Q: The target is the Replicative helicase inhibitor G39P N-terminal domain-containing protein, with this sequence: MDKAEVLDLLIEIKENYPQFDVSEENIDRHMKYLHDFPFEAARQNLQEHVRTGKWPPNIAEIRGNMGDQEARQREIDETQAYLRQREANRAKATLPPPGWKDGLLAKLRDS

The starting antibody Fv, numbered sequentially along each chain, is: VH: QVQLVESGGGVVQPGRSLRLSCAASGFTISNYGMHWVRQAPGKGLEWVAVILYYRGEKYSVDSVKGRFTISRDNSKNTLFLQMNSLRAEDTAVYYCAKLLRPYLAFGAMDVWGQGTTVTVSS VL: QSVLTQPPSVSAAPGQKVTISCSGSSSISSLNLISWYQQLPGTAPKLLIYDDDKRASGIPDRFSGSKSGTSTTLGITGLQTGDEADYYCGTHLISTRTDVFGGGTKLTVL

A: All structures and binding effects here are computed predictions, not measurements.

Q: What does heavy-chain F27->Q do?

A: The modelled interface is essentially unchanged, so the starting design stays. Neither side chain at this CDR-H1 position keeps in touch with the target, which probably explains the indifference.

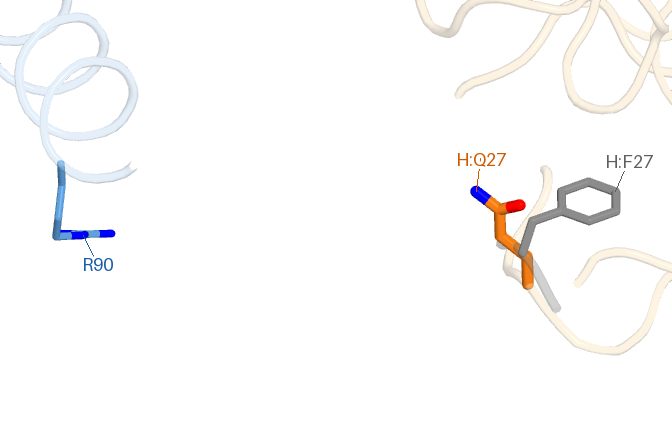
Heavy-chain F27->Q is shown with target R90, with the old side chain gray, the new one orange and the target residue blue. Dashes in these pictures mark polar contacts in a single prediction; the text goes by what most predictions agree on, which may be fewer bonds.

Q: What about heavy-chain R101->E, in CDR-H3?

A: It is expected to reduce affinity sharply, and is dropped. The arginine forms salt bridges with target D2 and E5 and rests against E5. With glutamate, no reliable binding pose emerges, plausibly because a negative charge now faces an acidic patch.

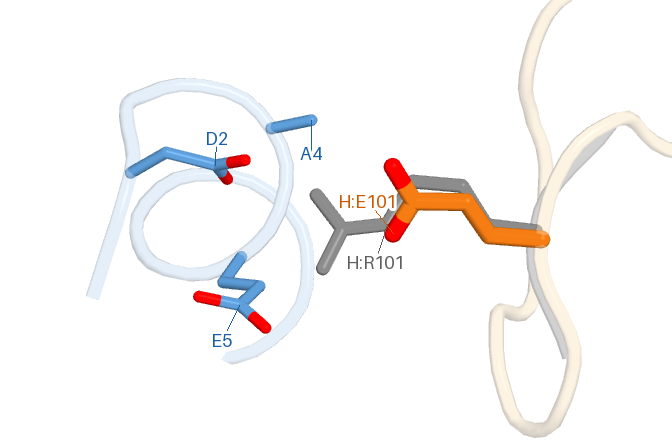
Heavy-chain R101->E is overlaid on the earlier pose, beside target D2, A4 and E5.

Q: And heavy-chain R101->G?

A: Again the modelled interface deteriorates badly, with the pose uncertain, so arginine stays. Glycine brings no repelling charge, which suggests that losing the arginine's salt bridges and packing is costly in itself.

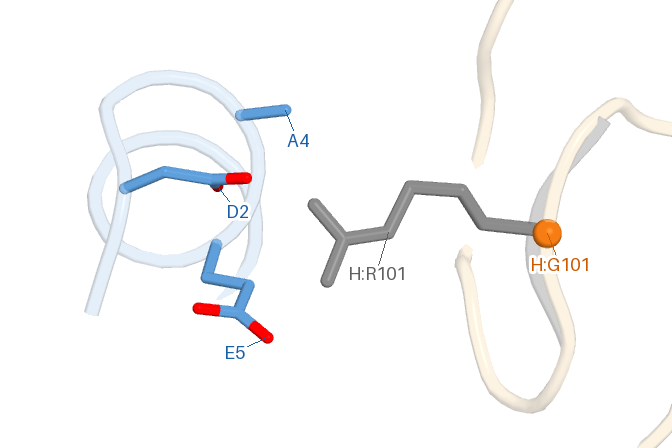
Heavy-chain R101->G is superimposed on the earlier pose, with target D2, A4 and E5.

Q: How does heavy-chain F106->H fare?

A: The modelled interface improves, making this the best design so far. In CDR-H3, phenylalanine lies against L7, D8 and I11 on a target helix. Histidine keeps those contacts, reaches target A4 and hydrogen-bonds to its backbone, something a phenylalanine ring cannot do. That bond may explain the gain, although the pose shifts and heavy-chain Y53 loses its hydrogen bond to target R43.

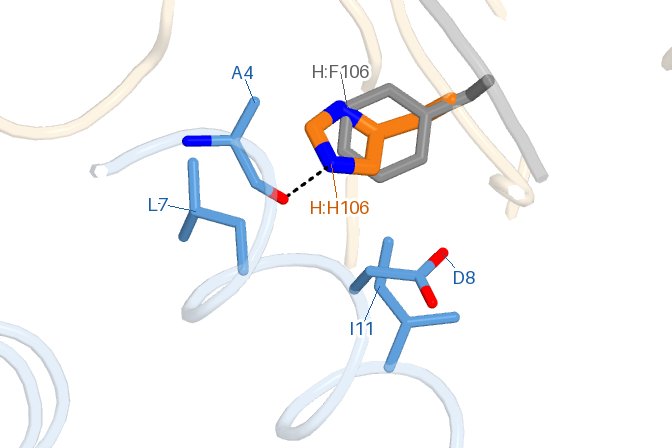
Heavy-chain F106->H appears with target A4, L7, D8 and I11.

Q: What happens with light-chain L33->W?

A: Predicted affinity falls steeply, and leucine is retained. This CDR-L1 leucine nestles against target K3, A4 and L7. The tryptophan design cannot be placed with confidence, perhaps because its large ring does not fit there.

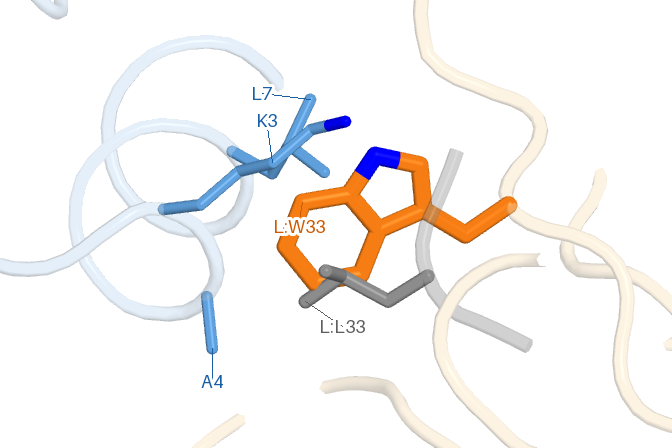
Light-chain L33->W is drawn with target K3, A4 and L7.

Q: And light-chain L31->V, in the same loop?

A: This substitution is expected to enhance affinity and is carried forward. Leucine touches target I27, D28 and M31, whereas valine, in a shifted pose, touches S23, E24 and I27. Heavy-chain Y53 regains its bond to target R43, and heavy-chain H106 gains a hydrogen bond to the backbone of target D8 while leaving I11. The shorter side chain may let the antibody settle more comfortably.

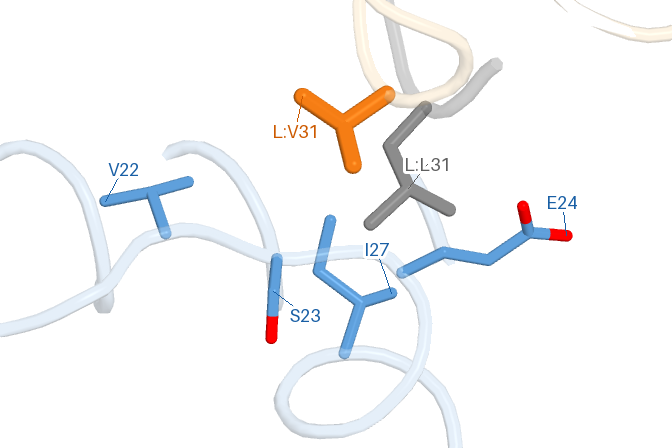
Light-chain L31->V is shown near target V22, S23, E24 and I27, with the old binder overlaid on the new pose.

Q: What does heavy-chain L104->M do?

A: Expected affinity hardly moves, and the best design so far keeps leucine, which contacts target D8 and F39. Methionine also reaches A4 and E5, and the pose shifts, bringing heavy-chain Y54 against target Q47. The wider contact brings no evident benefit.

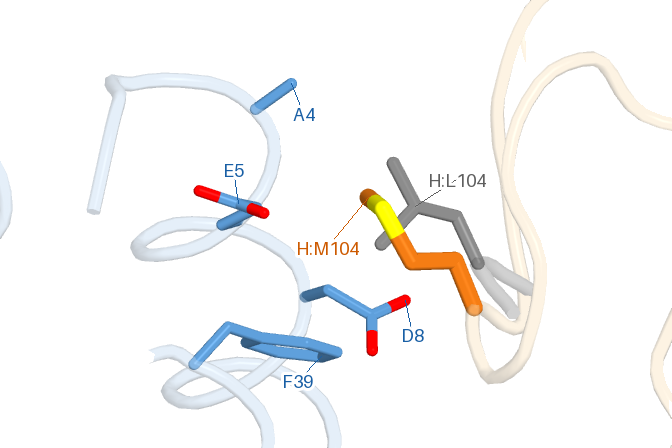
Heavy-chain L104->M appears among target A4, E5, D8 and F39.

Q: How about light-chain R97->F, in CDR-L3?

A: The modelled interface improves, and this becomes the best design so far. Arginine touches target I11 and forms a salt bridge with E15. Phenylalanine gives up that bridge to lie across I11, K14 and E15, where the isoleucine and the carbon stems of the charged residues probably suit a nonpolar ring.

As the pose shifts, heavy-chain H106 and light-chain H92 meet target I11, and light-chain S29 meets target E24. The hydrogen bonds that arrived with light-chain V31 disappear.

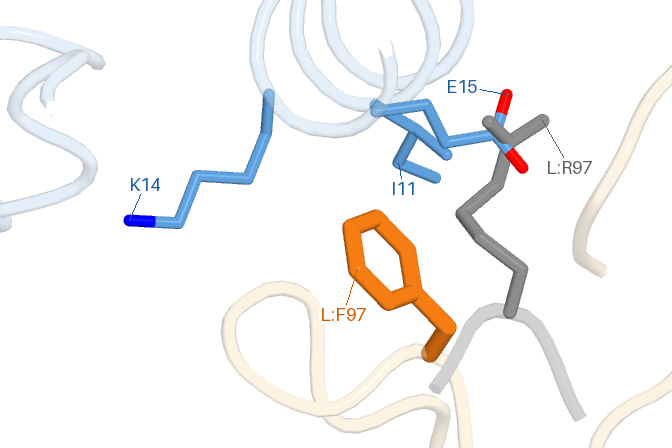
Light-chain R97->F is drawn beside target I11, K14 and E15.

Q: What comes of heavy-chain L104->F?

A: The modelled interface holds level, so the substitution is not adopted. Like methionine, the ring adds target A4 and E5 to leucine's contacts with D8 and F39. Changes elsewhere may offset this: heavy-chain R101 loses its salt bridge to target D2, and light-chain K67 approaches the similarly charged target K3.

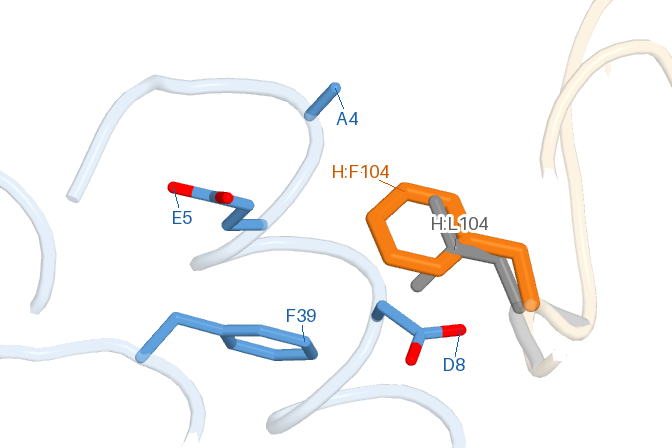
Heavy-chain L104->F appears with target A4, E5, D8 and F39, with the old binder placed on the new pose.

Q: And heavy-chain H106->V together with light-chain S30->N?

A: The pair is expected to reduce affinity and is set aside. In a shifted pose, valine still touches target D8 and I11 but lacks histidine's contacts with A4 and L7, including the backbone bond. Asparagine only grazes target E24, to which serine makes a hydrogen bond. Either loss could be responsible.

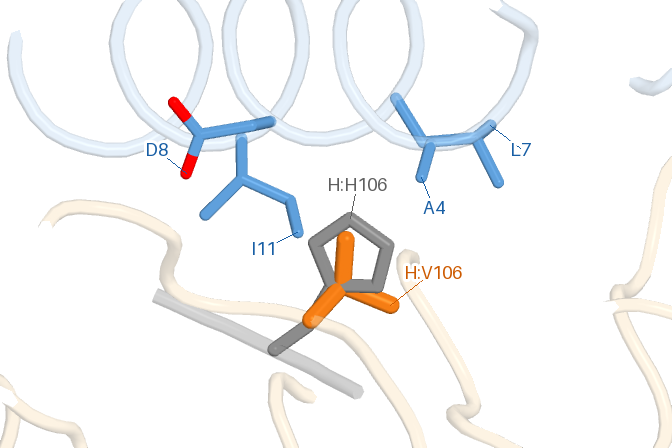
Heavy-chain H106->V is shown with target A4, L7, D8 and I11.

Q: What about the reversal, heavy-chain H106->F, alone?

A: The modelled interface deteriorates severely, so histidine remains. Phenylalanine covers the same target residues, A4, L7, D8 and I11, but offers no hydrogen bond to the A4 backbone. This points to that bond as histidine's advantage, though light-chain V31 and I94 also lose their respective contacts with target E24 and I11.

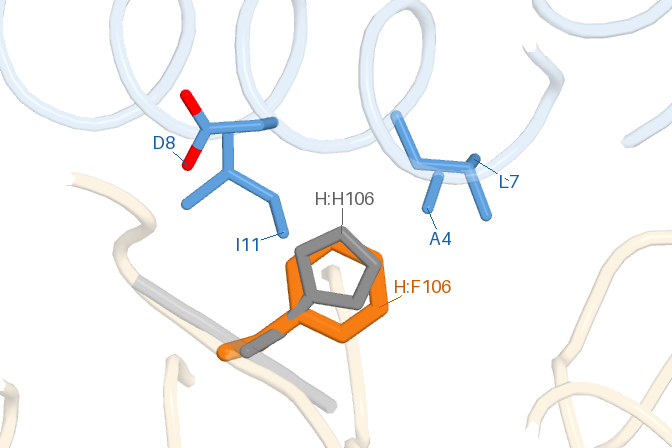
Heavy-chain H106->F is drawn against target A4, L7, D8 and I11.

Q: How does a design with light-chain L33->M and D51->L fare?

A: A large drop in affinity is predicted, and neither is kept. Methionine preserves leucine's contacts with target K3 and L7 but loses A4, while light-chain position 51 only brushes target A4 either way. The pose moves, breaking the hydrogen bonds from heavy-chain H106 to target A4 and from the heavy-chain Y103 backbone to target R43. A disturbed fit around A4 is plausible, but the substitutions' effects cannot be separated.

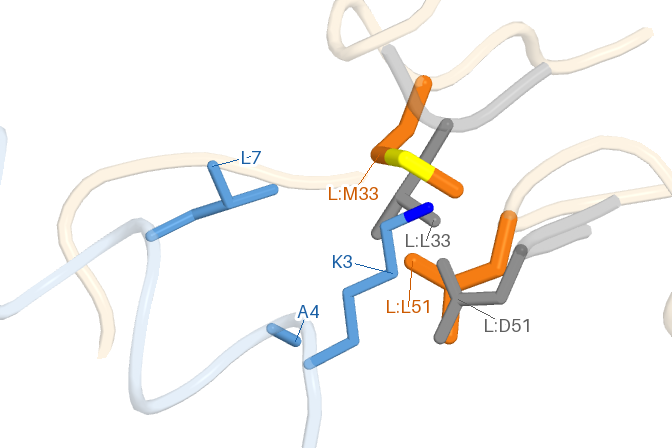
Light-chain L33->M and D51->L appear with target K3, A4 and L7.

Q: What does heavy-chain Y103->N do?

A: It leaves expected affinity about where it is, and tyrosine stays. Both residues hydrogen-bond to target R43 through their own backbone, so the side chain probably matters little. Heavy-chain Y54 gains a bond to target Q47 without apparent benefit.

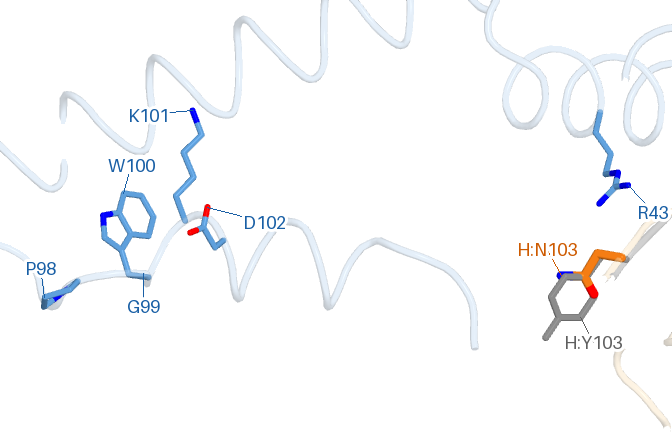
Heavy-chain Y103->N is shown with target R43 and P98 through D102.

Q: And light-chain I94->Y?

A: Here the modelled interface deteriorates, so isoleucine is retained. From CDR-L3 it touches target I11 and V22, and tyrosine adds L7. Light-chain K67 also comes near target K3, a possible repulsion, but the contacts do not clearly explain the loss.

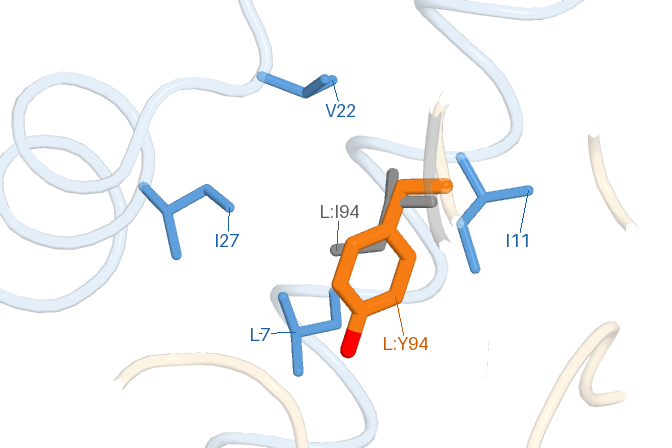
Light-chain I94->Y appears among target L7, I11, V22 and I27.

Q: What about heavy-chain L104->F combined with heavy-chain A105->L?

A: Together they are expected to enhance affinity, and both enter the best design so far. Phenylalanine again spans target A4, E5, D8 and F39. Leucine keeps alanine's backbone hydrogen bond to target D8 and extends onto I11 and E12. Because the phenylalanine alone makes little difference, the leucine's packing probably supplies the gain, by itself or in concert with the ring.

Elsewhere, heavy-chain R55 hydrogen-bonds to target N16, light-chain K54 replaces heavy-chain R101 in pairing with target D2, and light-chain I94 leaves target I11.

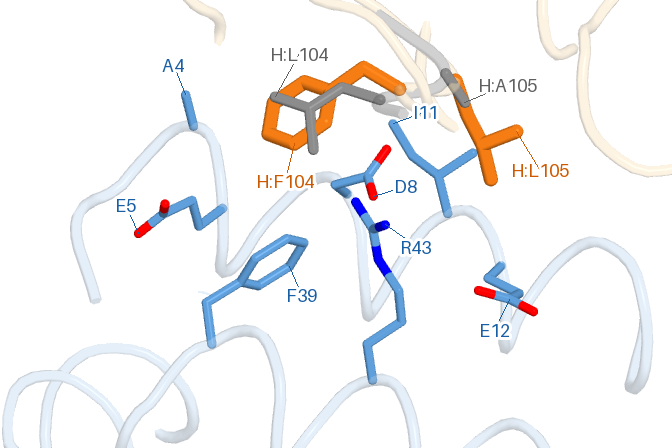
Heavy-chain L104->F and A105->L are drawn with target A4, E5, D8, I11, E12, F39 and R43.

Q: What happens with heavy-chain R101->G and L105->V?

A: The modelled interface deteriorates greatly, and both are discarded. Glycine loses the salt bridge and packing with target E5. Valine keeps the backbone bond to target D8 and touches I11, but misses E12. The pose shifts, and heavy-chain Y54 and Y103 lose their bonds to target E12 and R43, respectively. Glycine is the likelier cause given its earlier effect alone, though valine may contribute.

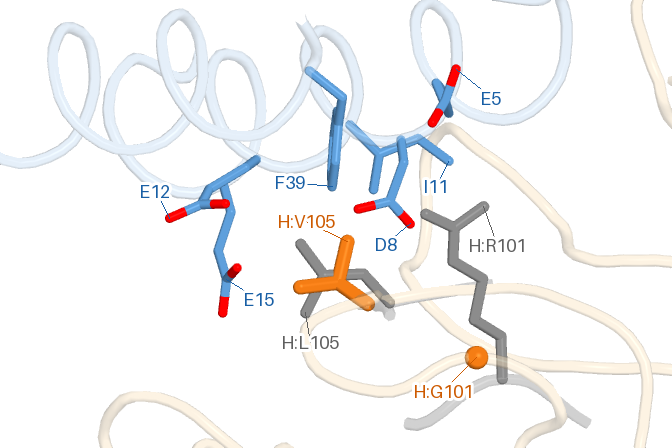
Heavy-chain R101->G and L105->V appear with target E5, D8, I11, E12, E15 and F39.

Q: And light-chain D51->N, in CDR-L2?

A: No real change in affinity is expected, so aspartate stays. Both side chains merely skim target A4. The salt bridge between light-chain K54 and target D2 disappears at little apparent cost.

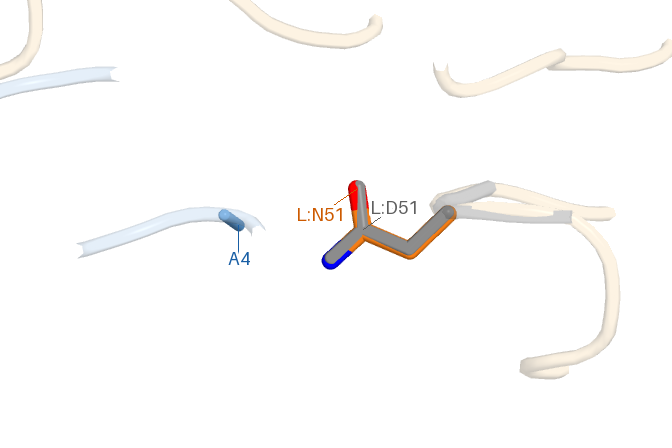
Light-chain D51->N is shown beside target A4.

Q: Which design is best overall?

A: The one carrying heavy-chain L104->F, A105->L and F106->H with light-chain L31->V and R97->F. Its interface is confidently modelled and predicted to be far better than the starting one. Its sequence is: VH: QVQLVESGGGVVQPGRSLRLSCAASGFTISNYGMHWVRQAPGKGLEWVAVILYYRGEKYSVDSVKGRFTISRDNSKNTLFLQMNSLRAEDTAVYYCAKLLRPYFLHGAMDVWGQGTTVTVSS VL: QSVLTQPPSVSAAPGQKVTISCSGSSSISSVNLISWYQQLPGTAPKLLIYDDDKRASGIPDRFSGSKSGTSTTLGITGLQTGDEADYYCGTHLISTFTDVFGGGTKLTVL

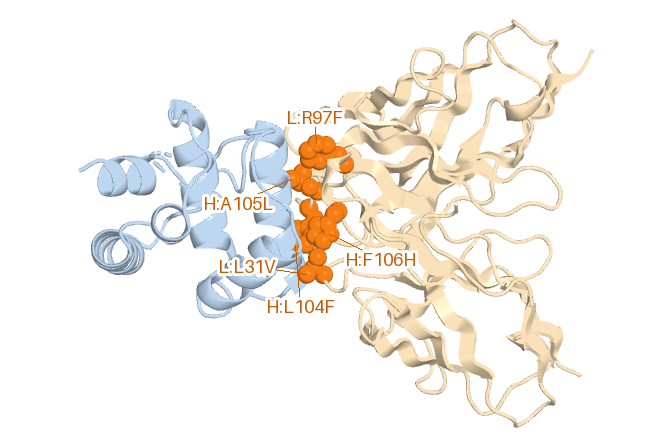
The whole complex shows the target in pale blue, the binder in pale orange and the side chains that differ from the start as orange spheres.

Q: What does this target want from a binder?

A: The predictions favor close coverage of the target's helical stretch from K3 to E15. On the heavy chain, that means arginine at 101 facing target E5, histidine at 106 to pack and bond to the target A4 backbone, and leucine at 105 reaching target I11 and E12. Heavy-chain 104 accepts leucine, methionine or phenylalanine, while heavy-chain 103 seems to act through its backbone.

On the light chain, they favor compact valine at 31 near target I27, leucine at 33 against target K3, A4 and L7, and phenylalanine at 97 across target I11, K14 and E15. They disfavor removing or reversing the charge at heavy-chain 101, a nonpolar residue at heavy-chain 106, and bulky rings at light-chain 33 or 94. Touching more of the target does not by itself raise predicted affinity.